Student: What is the starting design, and how does it sit on its target? I have a 70-residue minibinder against an LSM domain-containing protein from Giardia intestinalis.

The target is: MIDATAWLGMELCVHTKKGDVLTGTLLAMEQNGSMILFHVSQQVNTHGNADLEEMLPIKRPSIYINRSDIERILALALPGEVSRPNENVIM

The starting binder is: SFLLHFSERAMRRIGRAIALYAKRKGMSAGEILDLGPRFTRVMKKLKNGEPFSPEDQETLNTIREMMANQ

In silico complex, binder last:
Amino acid sequence: MIDATAWLGMELCVHTKKGDVLTGTLLAMEQNGSMILFHVSQQVNTHGNADLEEMLPIKRPSIYINRSDIERILALALPGEVSRPNENVIM
Amino acid sequence: SFLLHFSERAMRRIGRAIALYAKRKGMSAGEILDLGPRFTRVMKKLKNGEPFSPEDQETLNTIREMMANQ
């Protein structure tokens, strides 16, 4: 008996397999581990390119992230800090 | 108005409200994903003083409902 999805409404930092870093609020997580974030800031992987390192983060109202694109998920501290919130996708 | 410069804390609280509302209503992933752009469109129209379509009014009503349940 899981109290629904314990991560809902938490601020997450999602590292994608392409090396992007997405931060946003978890709105939903599908059973396969895909998720929807709200009020998203995307830091694009610069691949070491210094000109790209000065790019501002891309802002998005929401985003769907496919489980296959997710490398790692970290919880930012609301209501507690979790350095590795889920090594196996919940739900 | 400059309300479109919501603090980061305010936006995160709105996101939490959306998540709880979506769960309570049993919304599909597609419905949930659509809320972001709809919210953003309404906020832009408020900033620019543009008139609301019936769809925009429904979006505003949804926002009011979500915020009332916080």

Tutor: Every structure and effect on binding here comes from computation rather than experiment. On the binder's first helix, E8 hydrogen-bonds to target H39, while M11, I14, I18 and A19 together cover target L27, F38 and H39. R12, R16 and K23 meet target E11, G9 and L8, respectively. On the second helix, I32 rests against target L27 and I36, L33 against target I36 and S62 through Y64, and P37 and T40 against target P61. Each variant is compared with its parent, the best design so far.

Student: M11 lies against target F38 and H39. Is complex formation favoured or disfavoured by M11T?

Tutor: Disfavoured, in the prediction, and the variant cannot be placed reliably. Threonine is probably too short and polar to cover those rings as methionine does.

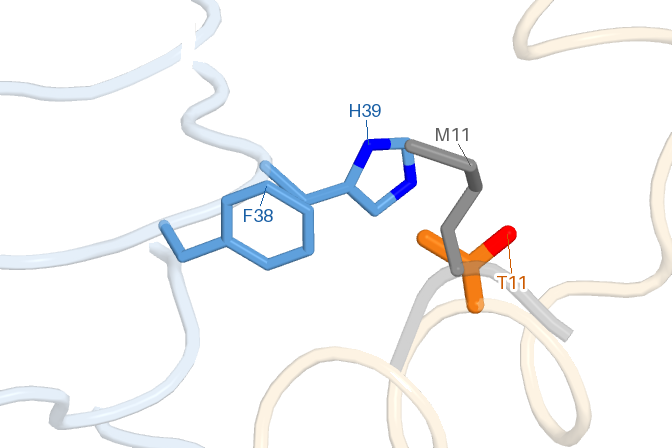
M11T beside target F38 and H39, with the old side chain gray, the new one orange and target residues blue. These views use one predicted model apiece and draw its polar contacts as dashes; only those that persist from model to model count as bonds in the text.

Student: A10 has no consistent contact with the target. Does A10N outperform the parent at binding?

Tutor: Yes, it is predicted to, and A10N is carried forward. Asparagine makes no lasting contact either, so the interface does not explain the gain.

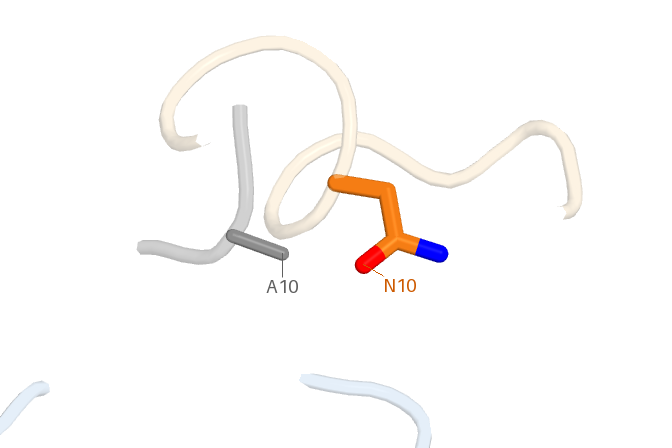
A10N, with the old binder laid onto the new pose and no target residue close enough to draw.

Student: G36 grazes target F38, P61 and S62. Does G36N leave binding increased, decreased or unchanged?

Tutor: Predicted binding is greatly decreased, and no dependable arrangement emerges. A polar amide may be hard to accommodate so close to a largely nonpolar surface.

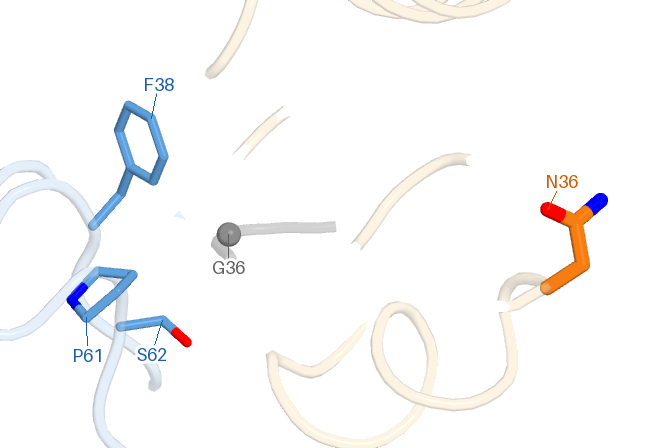
G36N laid onto the parent's pose, with target F38, P61 and S62.

Student: R9 has no regular partner on the target. Does R9G improve the fit?

Tutor: No, modelled binding worsens sharply. Glycine has no partner either, so contacts give no explanation. Its flexibility may destabilize the first helix.

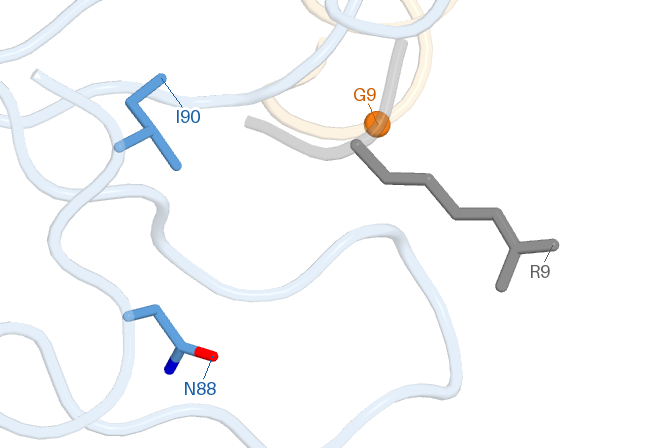
R9G, with target N88 and I90.

Student: L33 touches target I36, S62, I63 and Y64, with a backbone hydrogen bond to that serine. Does L33R favour complex formation?

Tutor: The prediction strongly disfavours it and leaves the binder's placement uncertain. A charged group probably suits this mostly hydrophobic patch much less than leucine does.

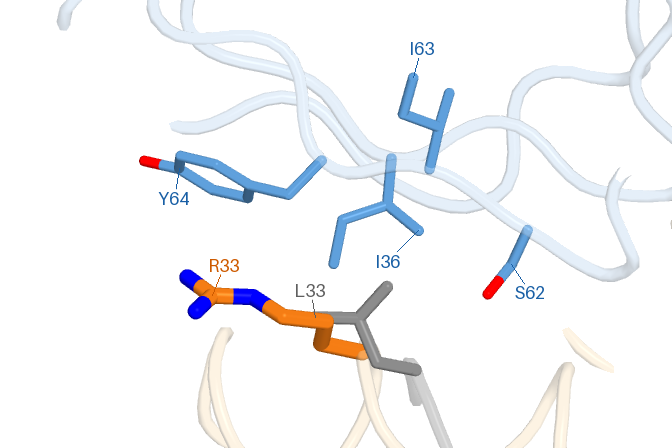
L33R, with target I36, S62, I63 and Y64.

Student: In this parent, R12 only brushes target E11 and T25. Does the R12Q variant bind better?

Tutor: No, it is predicted to underperform. Glutamine brushes the same residues, so the cost may be lost attraction between arginine's positive charge and target E11.

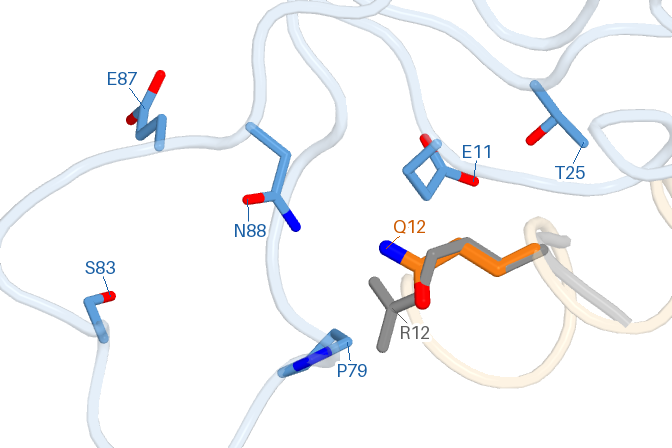
R12Q, with target residues including E11 and T25.

Student: E8 touches and hydrogen-bonds to target H39, and K23 now rests on target T5 and L8. How would you classify E8D+K23R?

Tutor: As a large decrease in computed binding. D8 keeps the hydrogen bond but loses the packing against target H39, while R23 keeps both neighbours. The shorter acid may fit less well, though this pair alone cannot assign the blame.

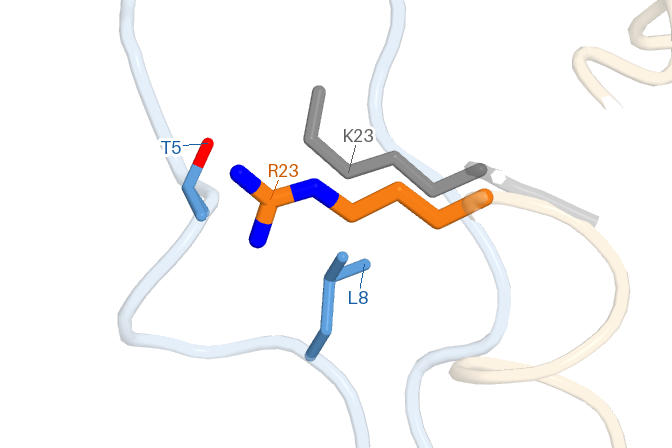
The K23R change of E8D+K23R, with target T5 and L8.

Student: G15 lightly touches target T25, L27 and F38, as G36 does target F38, P61 and S62. Does G15I+G36M improve complementarity?

Tutor: No, predicted binding worsens. Both new side chains press against target L27 and F38, and I15 also against target T25, but the binder shifts. R16 gains a hydrogen bond to the backbone of target L8, L20 meets that same residue, and A29 reaches target Y64. Meanwhile E8 loses its hydrogen bond to target H39, and M11 and I14 leave target F38. The added bulk seems to displace useful contacts.

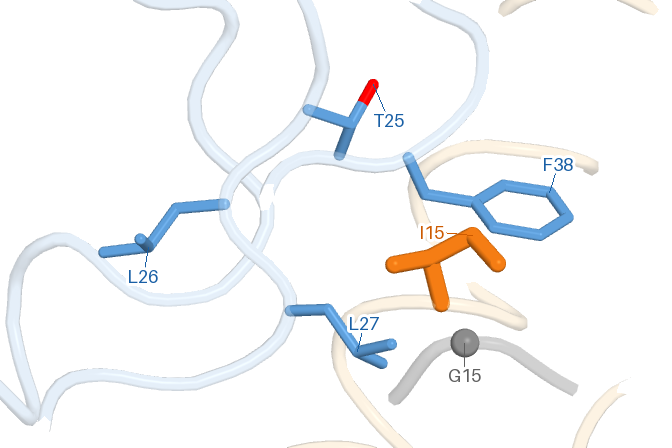
The G15I change of G15I+G36M, with target T25, L26, L27 and F38.

Student: A19 sits against target L8 and L27. Is the complex favoured or disfavoured by A19L?

Tutor: Heavily disfavoured in the model, with no trustworthy bound arrangement. Alanine probably fills a tight space that cannot take leucine, however hydrophobic the surroundings.

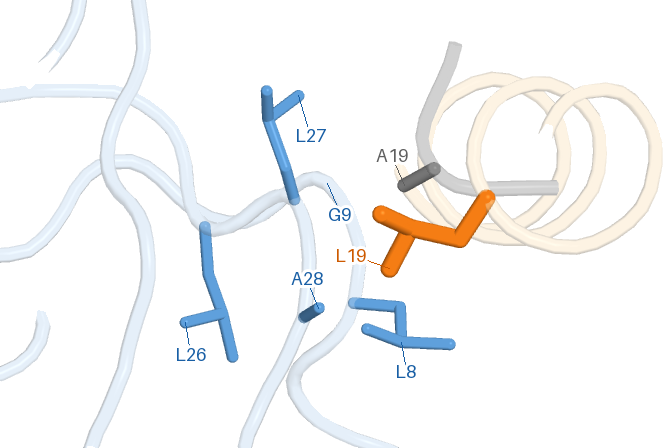
A19L laid onto the parent's pose, with target L8, G9, L26, L27 and A28.

Student: K23 contacts target T5 and L8. Does K23Y outperform the parent?

Tutor: No, they are expected to perform alike, so lysine stays. Tyrosine touches the same pair, suggesting that the positive charge is dispensable here.

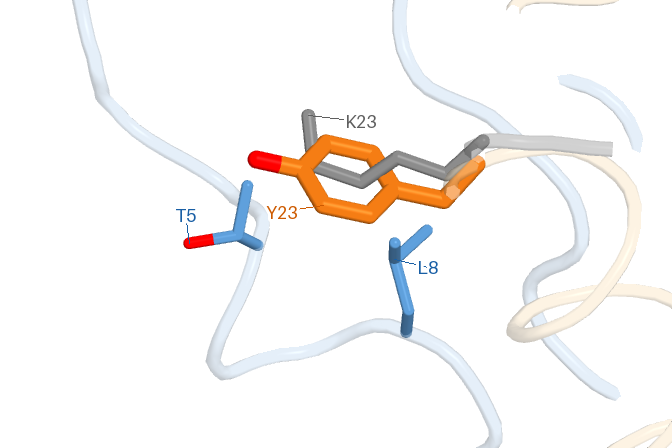
K23Y, with target T5 and L8.

Student: Neither F39, in the binder's second helix, nor N61, in its third, holds a contact with the target. Does F39I+N61A increase binding, decrease it or leave it unchanged?

Tutor: Predicted binding increases, and both changes join A10N in the parent. I39 just reaches target F38, A61 makes no steady contact, and K23 loosens from target T5. Such small differences explain little. Better internal packing or alanine's preference for helices might help, but neither change can be credited separately.

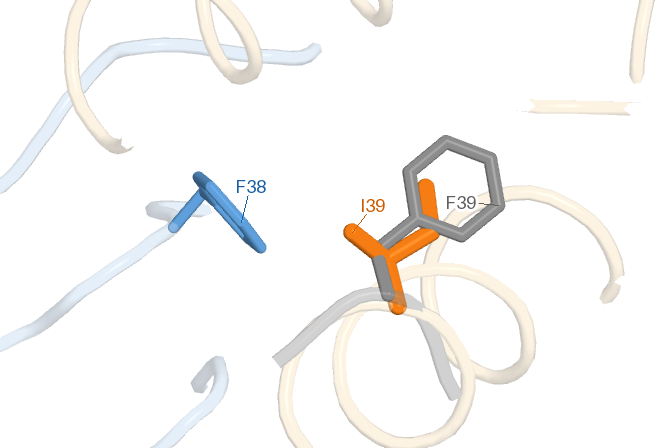
The F39I change of F39I+N61A, with target F38.

Student: R16 lies against target G9. Does R16Y improve the interface?

Tutor: No, computed binding is essentially unchanged, and arginine stays. Tyrosine reaches target L8 and P79 as well as G9, so touching more residues need not bring a gain.

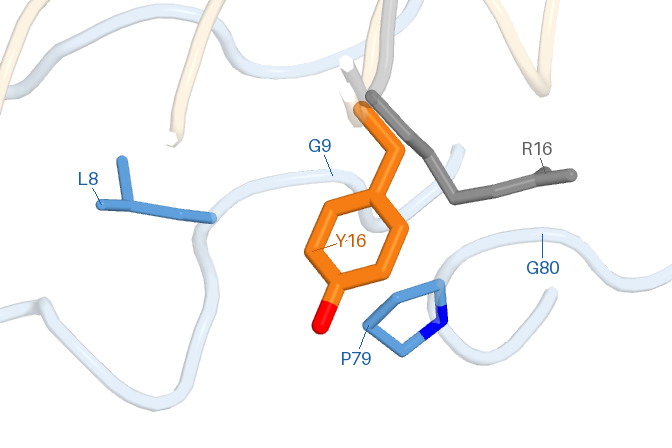
R16Y, with target L8, G9, P79 and G80.

Student: G15 still skims target T25, L27 and F38. Is complex formation favoured by G15I alone?

Tutor: It is predicted to be disfavoured. I15 settles against target T25 and F38, I32 gains target A28, and I39 closes on target F38. R16 trades its contact with target G9 for a hydrogen bond to the backbone of target L8. Again, however, E8 loses its bond to target H39 and I14 leaves target F38. Glycine probably lets the helix lie close enough to keep both.

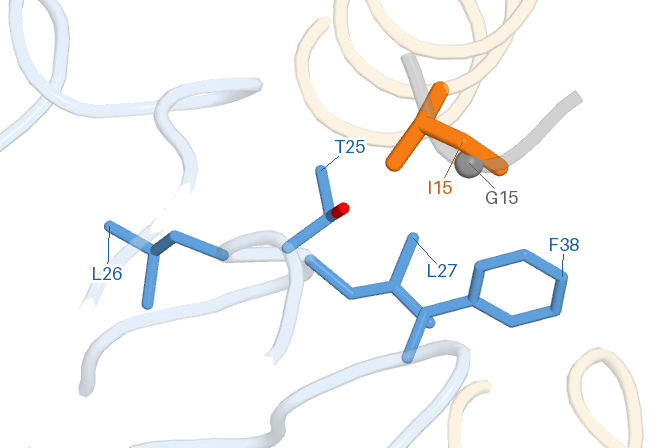
G15I, with target T25, L26, L27 and F38.

Student: K23 now has only glancing contact with target T5 and L8. Does K23R by itself beat the parent?

Tutor: No, their modelled binding is similar, so the parent stands. R23 rests on target T5. This points to E8D as the likely problem in E8D+K23R, although the parent has changed since then.

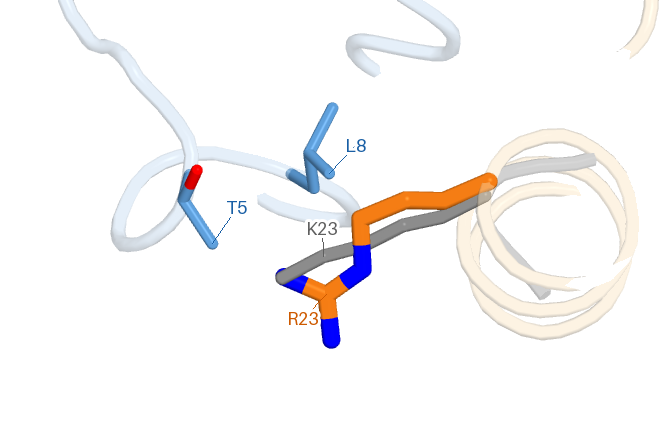
K23R, with target T5 and L8.

Student: In the current parent, L33 lies against target I36, I63 and Y64. How would you classify L33R here?

Tutor: Again as a large decrease in predicted binding. Arginine reaches target I36 and Y64 but loses target I63. Its hydrocarbon stem can partly imitate leucine, but its charge is probably costly on this patch.

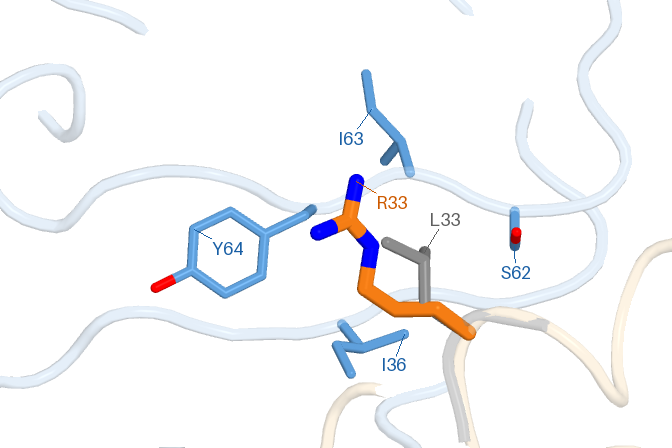
L33R, with target I36, S62, I63 and Y64.

Student: I18 covers target L27 and F38, and I32 covers target L27 and I36. Does I18Q+I32M improve complementarity?

Tutor: No, expected binding becomes far worse, and the complex cannot be modelled with confidence. Polar glutamine in the hydrophobic centre is a plausible cause, but the more flexible methionine could contribute too.

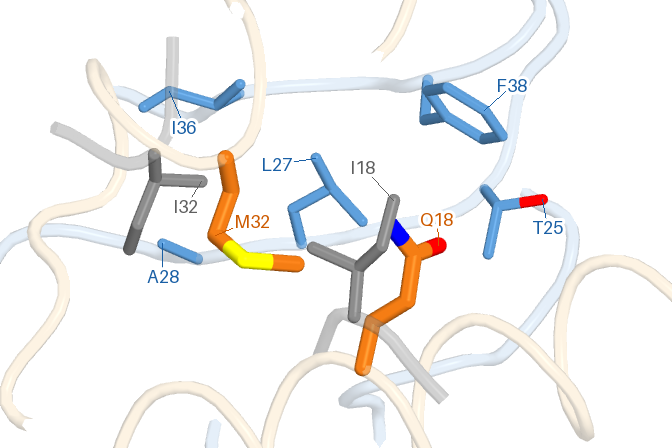
I18Q+I32M laid onto the parent's pose, with target T25, L27, A28, I36 and F38.

Student: Back at A19, against target L8 and L27, does A19S favour or disfavour the complex?

Tutor: It strongly disfavours it in the prediction, although serine keeps both contacts. Burying a hydroxyl against leucines is probably costly. Together with A19L, this suggests that the position needs to be both small and nonpolar.

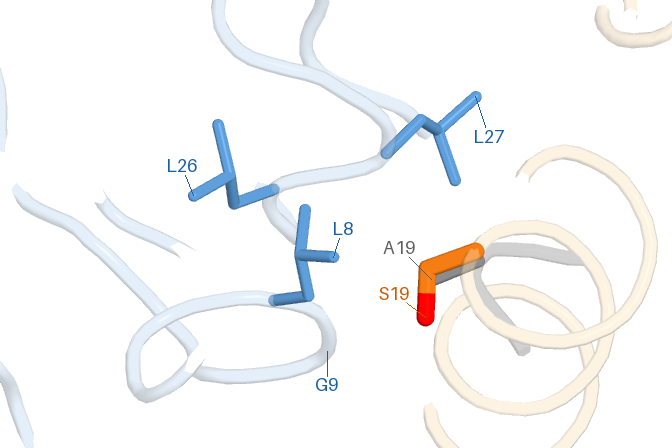
A19S, with target L8, G9, L26 and L27.

Student: I18 rests on target L27 and F38. Does the I18F variant outperform the parent?

Tutor: Yes, it is predicted to bind better and becomes the parent. F18 keeps both partners and I39 sits more firmly on target F38, while L33 loses target I63. The larger ring may fill the hydrophobic centre more fully.

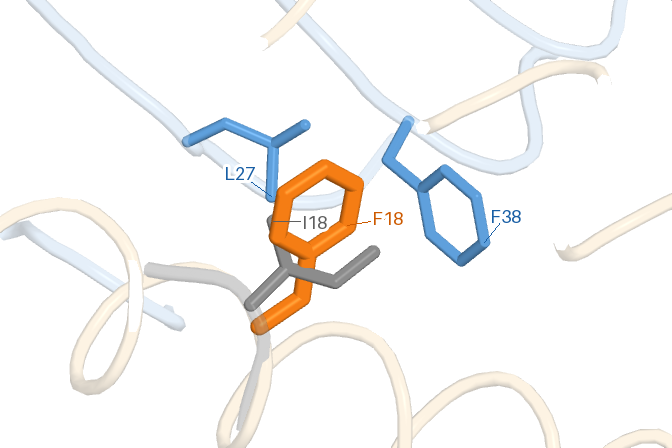
I18F, with target L27 and F38.

Student: H5, in a binder loop, makes no persistent target contact. Is binding increased, decreased or unchanged with H5P?

Tutor: About unchanged in the model, so histidine stays. Proline makes no persistent contact either, and a loop can probably tolerate its restricted backbone.

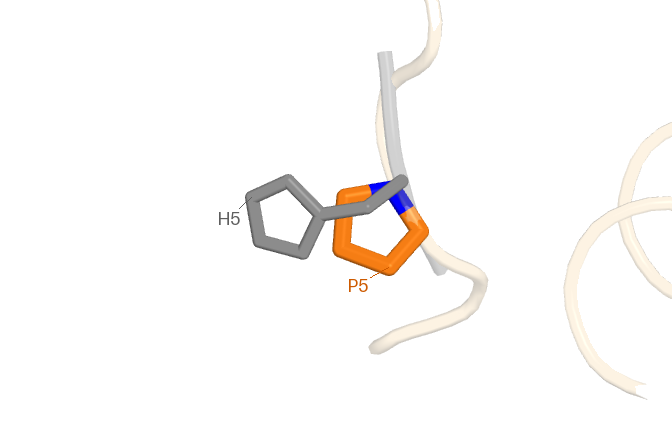
H5P, with no target residue close enough to draw.

Student: Which design comes out best overall?

Tutor: The one carrying A10N+I18F+F39I+N61A. Its predicted binding is far better than the starting design's, and its interface is modelled with confidence.

Its sequence is: SFLLHFSERNMRRIGRAFALYAKRKGMSAGEILDLGPRITRVMKKLKNGEPFSPEDQETLATIREMMANQ

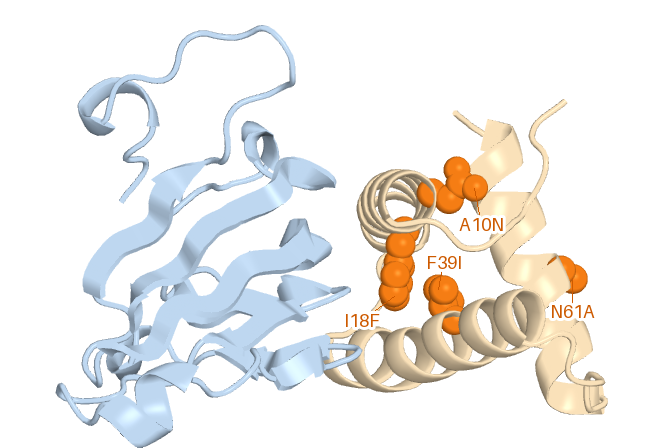
The whole final complex, with the target pale blue, the binder pale orange and side chains that differ from the start as orange spheres.

Student: So what does this target want from a binder?

Tutor: The predictions favour hydrophobic cover over target L27, I36, F38 and Y64. On the binder, that means methionine at 11, phenylalanine at 18 and leucine at 33, with the isoleucines at 14, 32 and 39 completing the surface. Where the helices approach the target closely, they favour glycine at 15 and 36 and alanine at 19.

Around that centre, they favour arginine at 12, near target E11, and probably glutamate at 8, for target H39. Position 16 tolerates tyrosine, and 23 tolerates tyrosine or arginine. Residues without steady contacts matter too, as asparagine at 10 shows. The things to avoid are polar or charged groups on the hydrophobic patch, extra bulk at the close approaches, and glycine at helical position 9.